The surface of glutaredoxin that this binder covers is built mostly from helices, with a short stretch of loop beside them. It offers a hydrophobic patch, some exposed backbone and a rim of charged side chains.

The target sequence is: MIREDLRGLKPLMAEPLSVVMWTAPGCAHCRRTESMLARHEVPVSTQPLDDDILEFADSMGFREAPVVLGVRPDGTSTWWAGLDFGKIAEFVGLARKAADHV

The starting design, an 83-residue minibinder, is: GPRRINIKIPELDENGNVRFRRVDFRGDEEEIREAAREAIRRSREVLREGRLSEEQREEVEAQIELLEEYLRNGQFYYELLAQ

The binder's first strand runs along the target's backbone at L83 and F85, while its second helix lies across the target's M36, F85, I88 and A89. All structures and binding effects here are predicted by computation, and none is measured. Each candidate carries one mutation in the binder and is compared with the reference, the best design up to that point.

R3Q: keep or toss, as far as binding goes?

Result: Keep; predicted binding improves greatly. The binder's R3, in the first strand, has no steady contact with the target. Glutamine only grazes the target's H29, and the binder's E55 stops resting against the target's K97. These contacts do not explain so large a gain, though shedding a positive charge near the target's R32 may help. R3Q enters the reference.

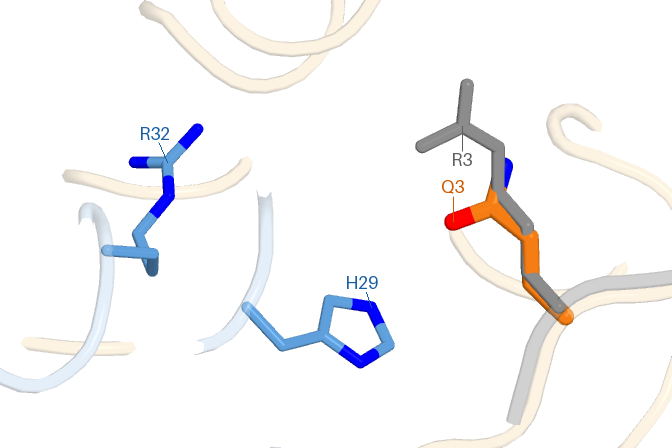
R3Q near the target's H29 and R32, with the old side chain in gray, the new one in orange and target residues in blue. Here and below, any dashes link polar atoms that lie close in one sampled model; the text goes by what most predictions agree on, which may be fewer bonds.

For the L66F candidate, what is the direction of any change in binding?

Result: Downward; predicted binding deteriorates sharply. L66, in the binder's second helix, nestles among the target's M36, F85, I88 and A89. With phenylalanine, the binder cannot be reliably placed on the target. The rigid ring is probably too bulky for a space that leucine already fills.

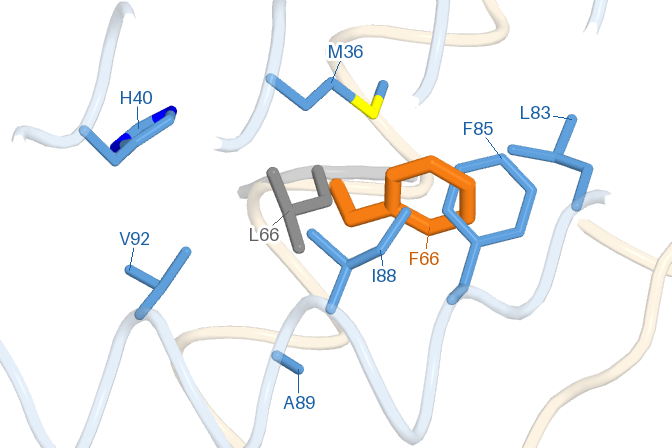
L66F, laid onto the reference pose, among the target's M36, F85, I88 and A89.

What is the effect of R22M on binding?

Result: Negative, and strongly so in the prediction. R22, in the binder's second strand, forms a salt bridge with the target's D84 while lying against the like-charged K87. Methionine merely brushes D84, and a new contact between the binder's Y77 and the target's A28 does not compensate. The bridge seems worth more than any relief from repulsion.

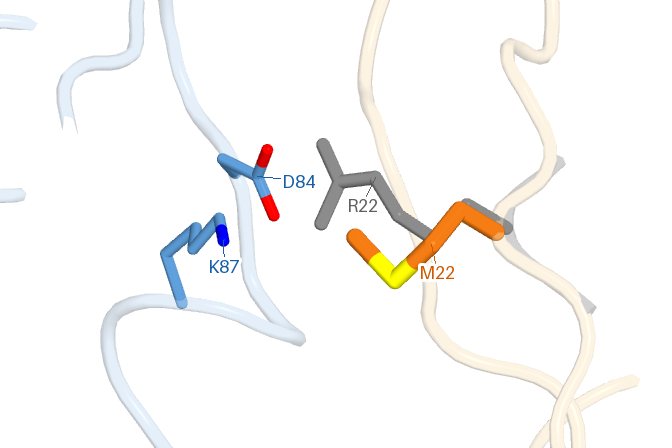
R22M beside the target's D84 and K87.

Which direction does binding move with R4M?

Result: Downward, by the prediction. R4, in the binder's first strand, both leans on the target's E64 and forms a salt bridge with it. Methionine keeps the touch but loses the charge pairing, which suggests that the charge is what counts.

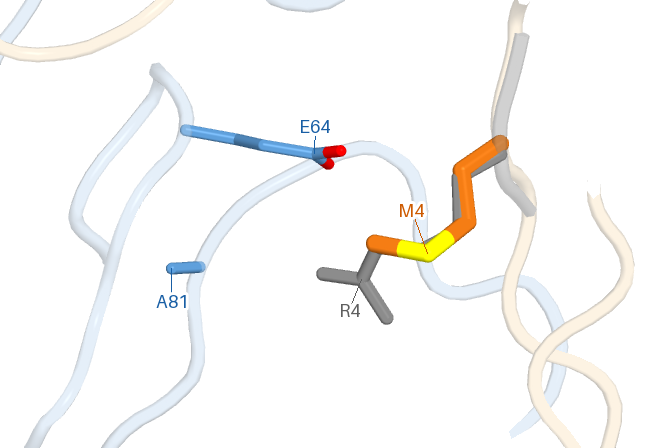
R4M with the target's E64 and A81.

Where does the R22Y candidate land relative to the reference?

Result: Below it in predicted binding. Tyrosine skims the target's D84, G86, K87 and E90 without settling against any of them. A broad, light touch is apparently no substitute for arginine's salt bridge to D84.

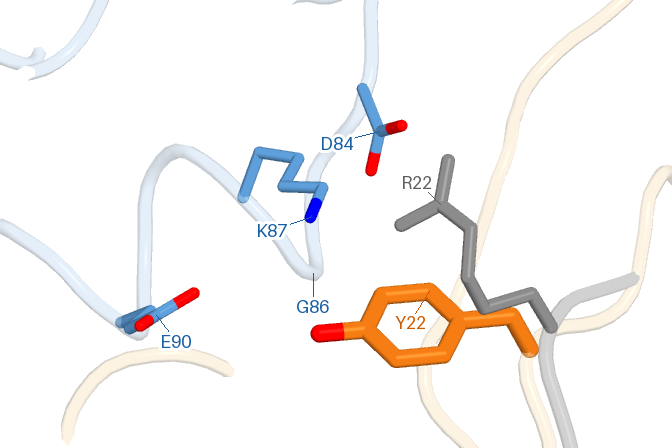
R22Y near the target's D84, G86, K87 and E90.

Does E69Q hurt or help binding?

Result: It hurts, and the predicted loss is large. E69, in the binder's second helix, makes a salt bridge with the target's R39 and a hydrogen bond with its H40. Glutamine has nearly the same shape, yet the candidate has no dependable binding arrangement. That points to a need for the negative charge.

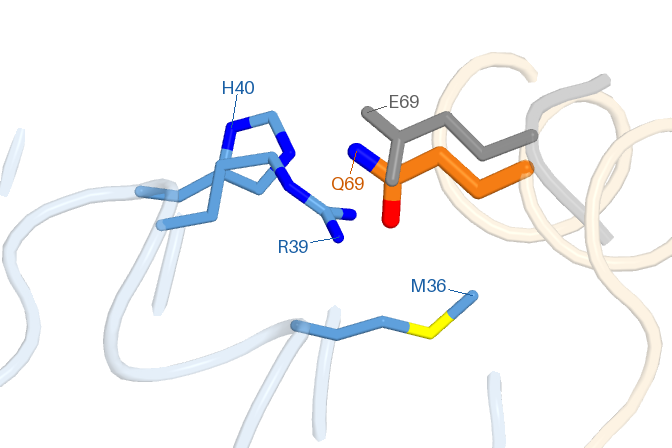
E69Q, laid onto the reference pose, by the target's M36, R39 and H40.

Should we keep or toss Q63R?

Result: Toss; computed binding worsens greatly. Q63, in the binder's second helix, lies against the target's F85 and A89 and hydrogen-bonds to the backbone of G86. With arginine, the position of the binder becomes uncertain. A longer, charged side chain plausibly cannot reproduce that close fit and its hydrogen bond.

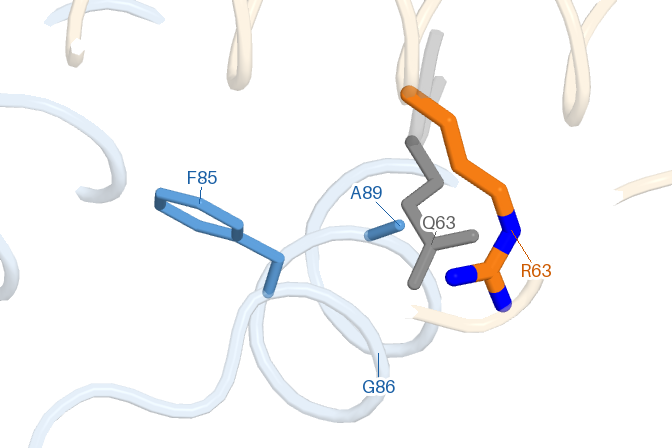
Q63R with the target's F85, G86 and A89.

With E59F, which way does binding change, if at all?

Result: Downward, and steeply, in the model. E59, in the binder's second helix, touches the target's A89 and E90 despite sharing a charge with E90. Phenylalanine removes that repulsion and also reaches the target's G86, but the whole binder shifts. The binder's E65, Q75 and L81 gain contacts with the target's H40, R32 and R63, respectively, while its A62 leaves the target's V92. The ring may be pushing the helix out of a better position.

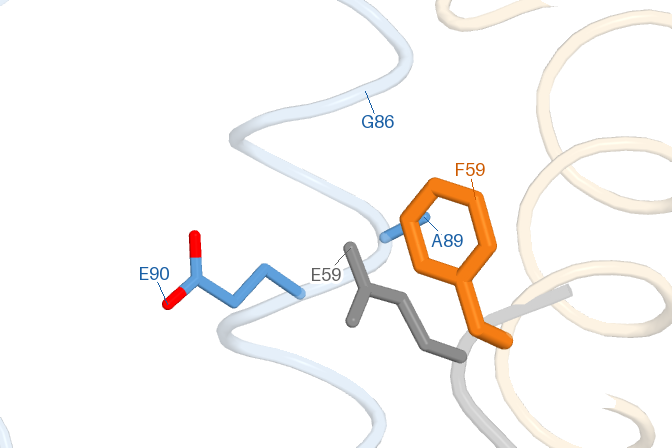
E59F beside the target's G86, A89 and E90.

What does E65Y do to binding?

Result: Negative, by a wide predicted margin. E65, in the binder's second helix, forms a salt bridge with the target's R96. Tyrosine cannot supply that charge, and no trustworthy pose emerges. The lost pairing is a likely cause, perhaps compounded by the ring's bulk.

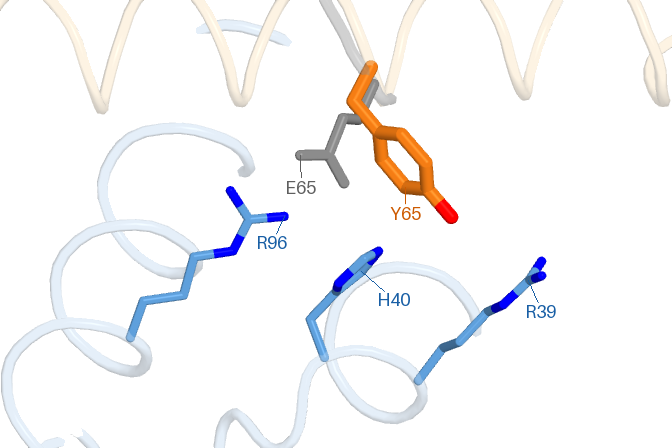
E65Y near the target's R39, H40 and R96.

In which direction does R22Q move binding?

Result: Downward, according to the prediction. Glutamine makes only faint contact with the target's D84, and the binder's Y77 again meets the target's A28. Hydrophobic, aromatic and neutral polar side chains all fall short here, and each lacks arginine's salt bridge.

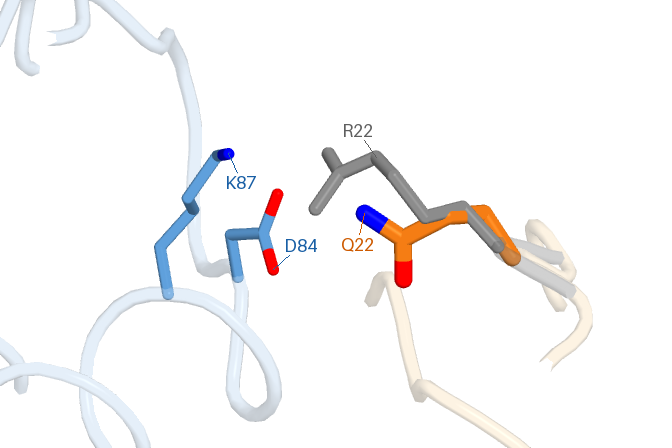
R22Q beside the target's D84 and K87.

Where does L81F land against the reference?

Result: On par in predicted binding. L81, near the end of the binder's second helix, only grazes the target's R31, and phenylalanine has no lasting contact at all. The position seems too peripheral to matter much, and the reference keeps leucine.

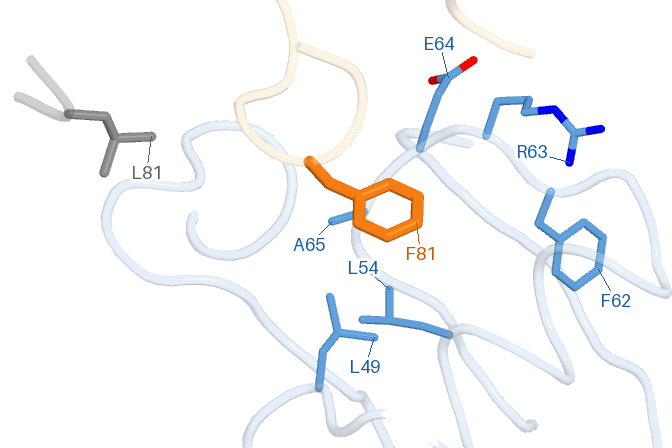
L81F, with the old binder laid onto the new pose, and the target's F62, R63 and E64 among the residues drawn.

Does Q63V help binding or hurt it?

Result: It hurts badly, as modelled. Valine has no side-chain group that can hydrogen-bond to the target's G86 backbone, and it suits a helix less well. As with arginine, the binder's placement is unreliable. Glutamine's particular reach and polar tip appear to matter beside the target's F85 and A89.

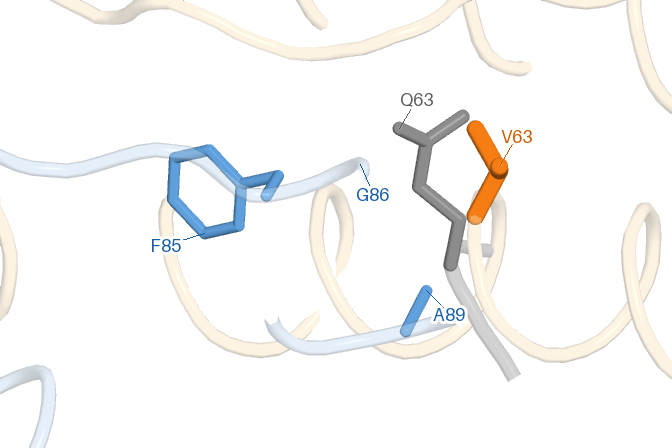
Q63V, laid onto the reference pose, with the target's F85, G86 and A89.

N6T: do we keep it or toss it?

Result: Keep; predicted binding improves. N6, in the binder's first strand, makes backbone-to-backbone hydrogen bonds with the target's L83 and F85 and rests against D84. Threonine does the same, so the contacts do not explain the gain. Its branched side chain favors strand geometry and may steady the backbone for pairing. The reference is now R3Q/N6T.

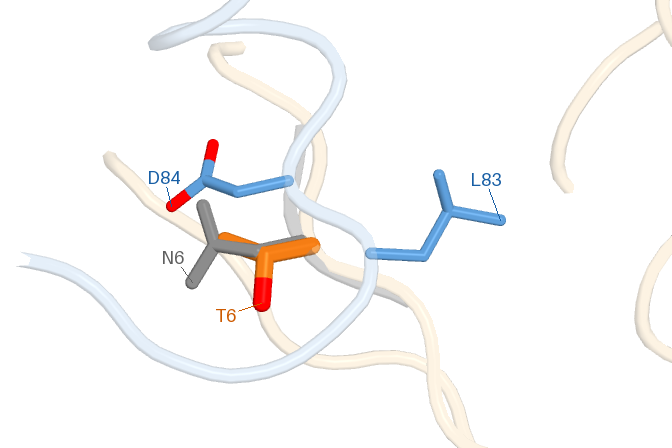
N6T alongside the target's L83 and D84.

For the I7M candidate, is there a change in binding, and in which direction?

Result: No directional change is predicted. I7, in the binder's first strand, just reaches the target's F85, and methionine makes fuller contact with it. The closer touch brings no clear benefit, so isoleucine stays.

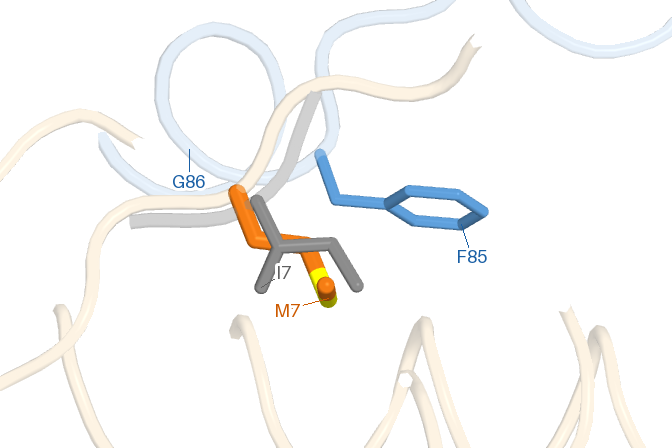
I7M near the target's F85 and G86.

What is the effect of E69I?

Result: Negative; the computed drop is large. In the current reference, the binder's E69 hydrogen-bonds to the target's H40. Isoleucine cannot, and the pose is left in doubt. Since polar glutamine also fares poorly, this spot beside the target's R39 and H40 seems to call for a carboxylate.

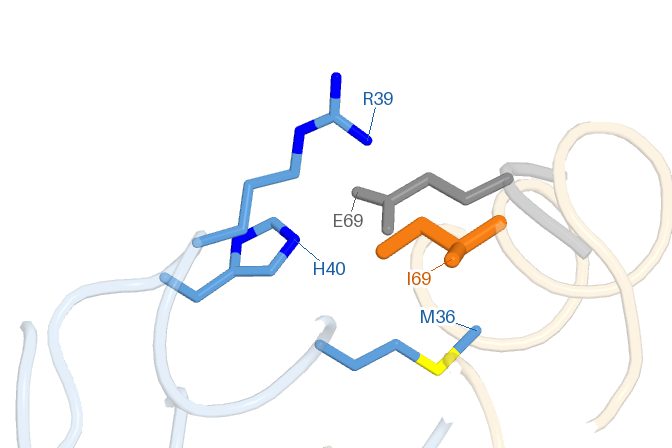
E69I, laid onto the reference pose, by the target's M36, R39 and H40.

Which direction does binding move with L66F, now that the reference carries N6T?

Result: Far downward again, in the prediction. Leucine still sits among the target's M36, F85, I88 and A89, and phenylalanine again leaves the binder without a credible placement. The change in the strand evidently does nothing to make room for the ring.

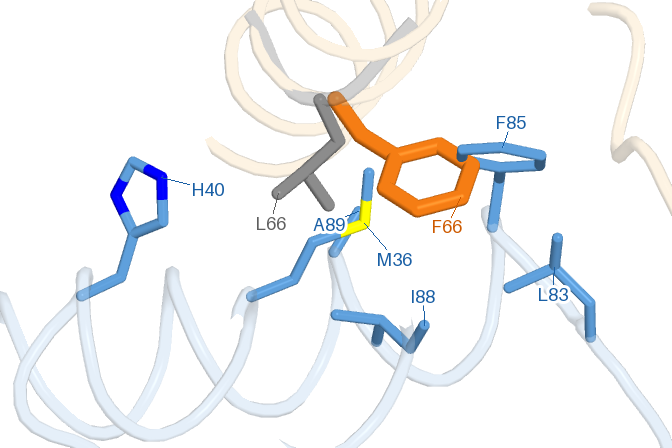
L66F, laid onto the reference pose, facing the target's M36, L83, F85, I88 and A89.

Where does the E59I candidate stand relative to the reference?

Result: Far below it in predicted binding. Here the binder's E59 lies against the target's like-charged E90. Isoleucine touches both A89 and E90, but the binder's Y70 loses contact with the target's R32. Both hydrophobic replacements remove the apparent repulsion and still do much worse. The local contacts do not explain this well, though a flexible polar side chain may simply suit the spot better.

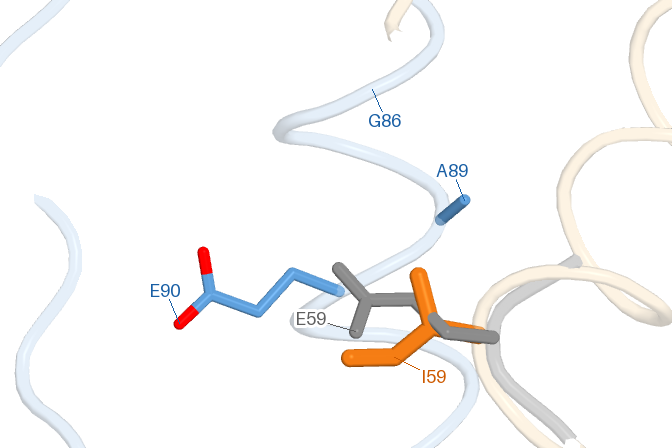
E59I beside the target's G86, A89 and E90.

Does E58R hurt or help the binder's hold on the target?

Result: It helps, by the prediction. E58, in the binder's second helix, forms a salt bridge with the target's R96. Arginine instead lies along the target's K97 and forms a salt bridge with D100. The binder's E65 still pairs with R96, so the reversal probably recruits a new partner at little cost. The reference becomes R3Q/N6T/E58R.

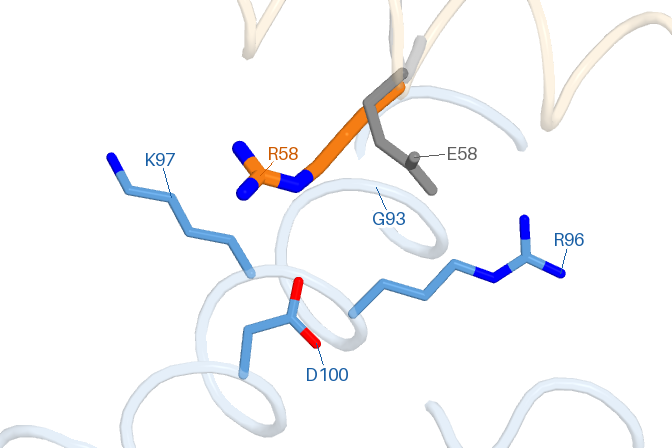
E58R near the target's R96, K97 and D100.

And E65R: keep or toss?

Result: Toss; predicted binding worsens. The binder's E65 gives up its salt bridge with the target's R96, and arginine finds no stable partner. As with tyrosine, the missing negative charge is the likely cause, and here a positive charge also ends up near R96.

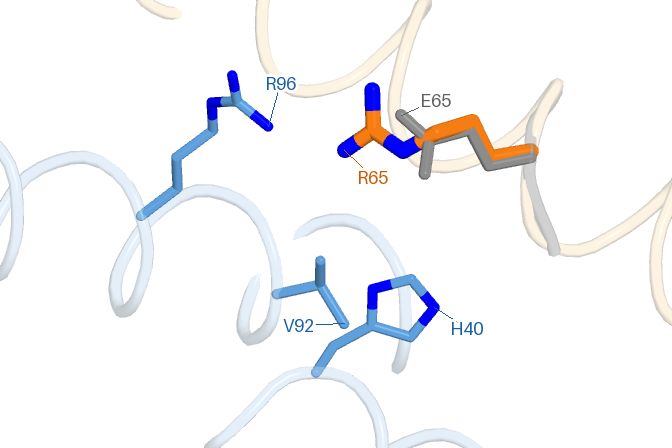
E65R with the target's H40, V92 and R96.

The best design overall is R3Q/N6T/E58R. It is predicted to bind far better than the starting design, and its interface is modelled with confidence.

Its sequence is: GPQRITIKIPELDENGNVRFRRVDFRGDEEEIREAAREAIRRSREVLREGRLSEEQRREVEAQIELLEEYLRNGQFYYELLAQ

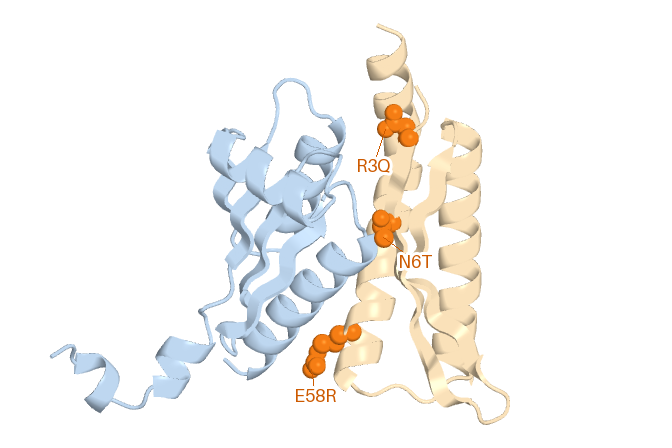
The whole final complex, with the target in pale blue, the binder in pale orange and the side chains that differ from the start as orange spheres.

So what does this target want from a binder? At the center, the predictions favor a snug fit around the target's F85. The binder's L66 sits among the target's M36, F85, I88 and A89, while its Q63 hydrogen-bonds to the target's G86 backbone. The binder's I5, A62, L67 and Y70 also line this region, though none is varied here. Along the target's L83 and F85, the predictions favor backbone pairing with a strand-friendly threonine at binder position 6, and they prefer glutamine to arginine at position 3.

Around the rim, they favor matched charges: arginines at binder positions 4, 22 and 58 for the target's E64, D84 and D100, and glutamates at binder positions 65 and 69 for the target's R96 and R39/H40.

They argue against an aromatic ring at binder position 66, arginine or valine at 63, hydrophobic replacements for the glutamate at 59, and giving up a salt bridge with nothing in its place. Positions 7 and 81 tolerate the hydrophobic swaps tried, but with no predicted gain.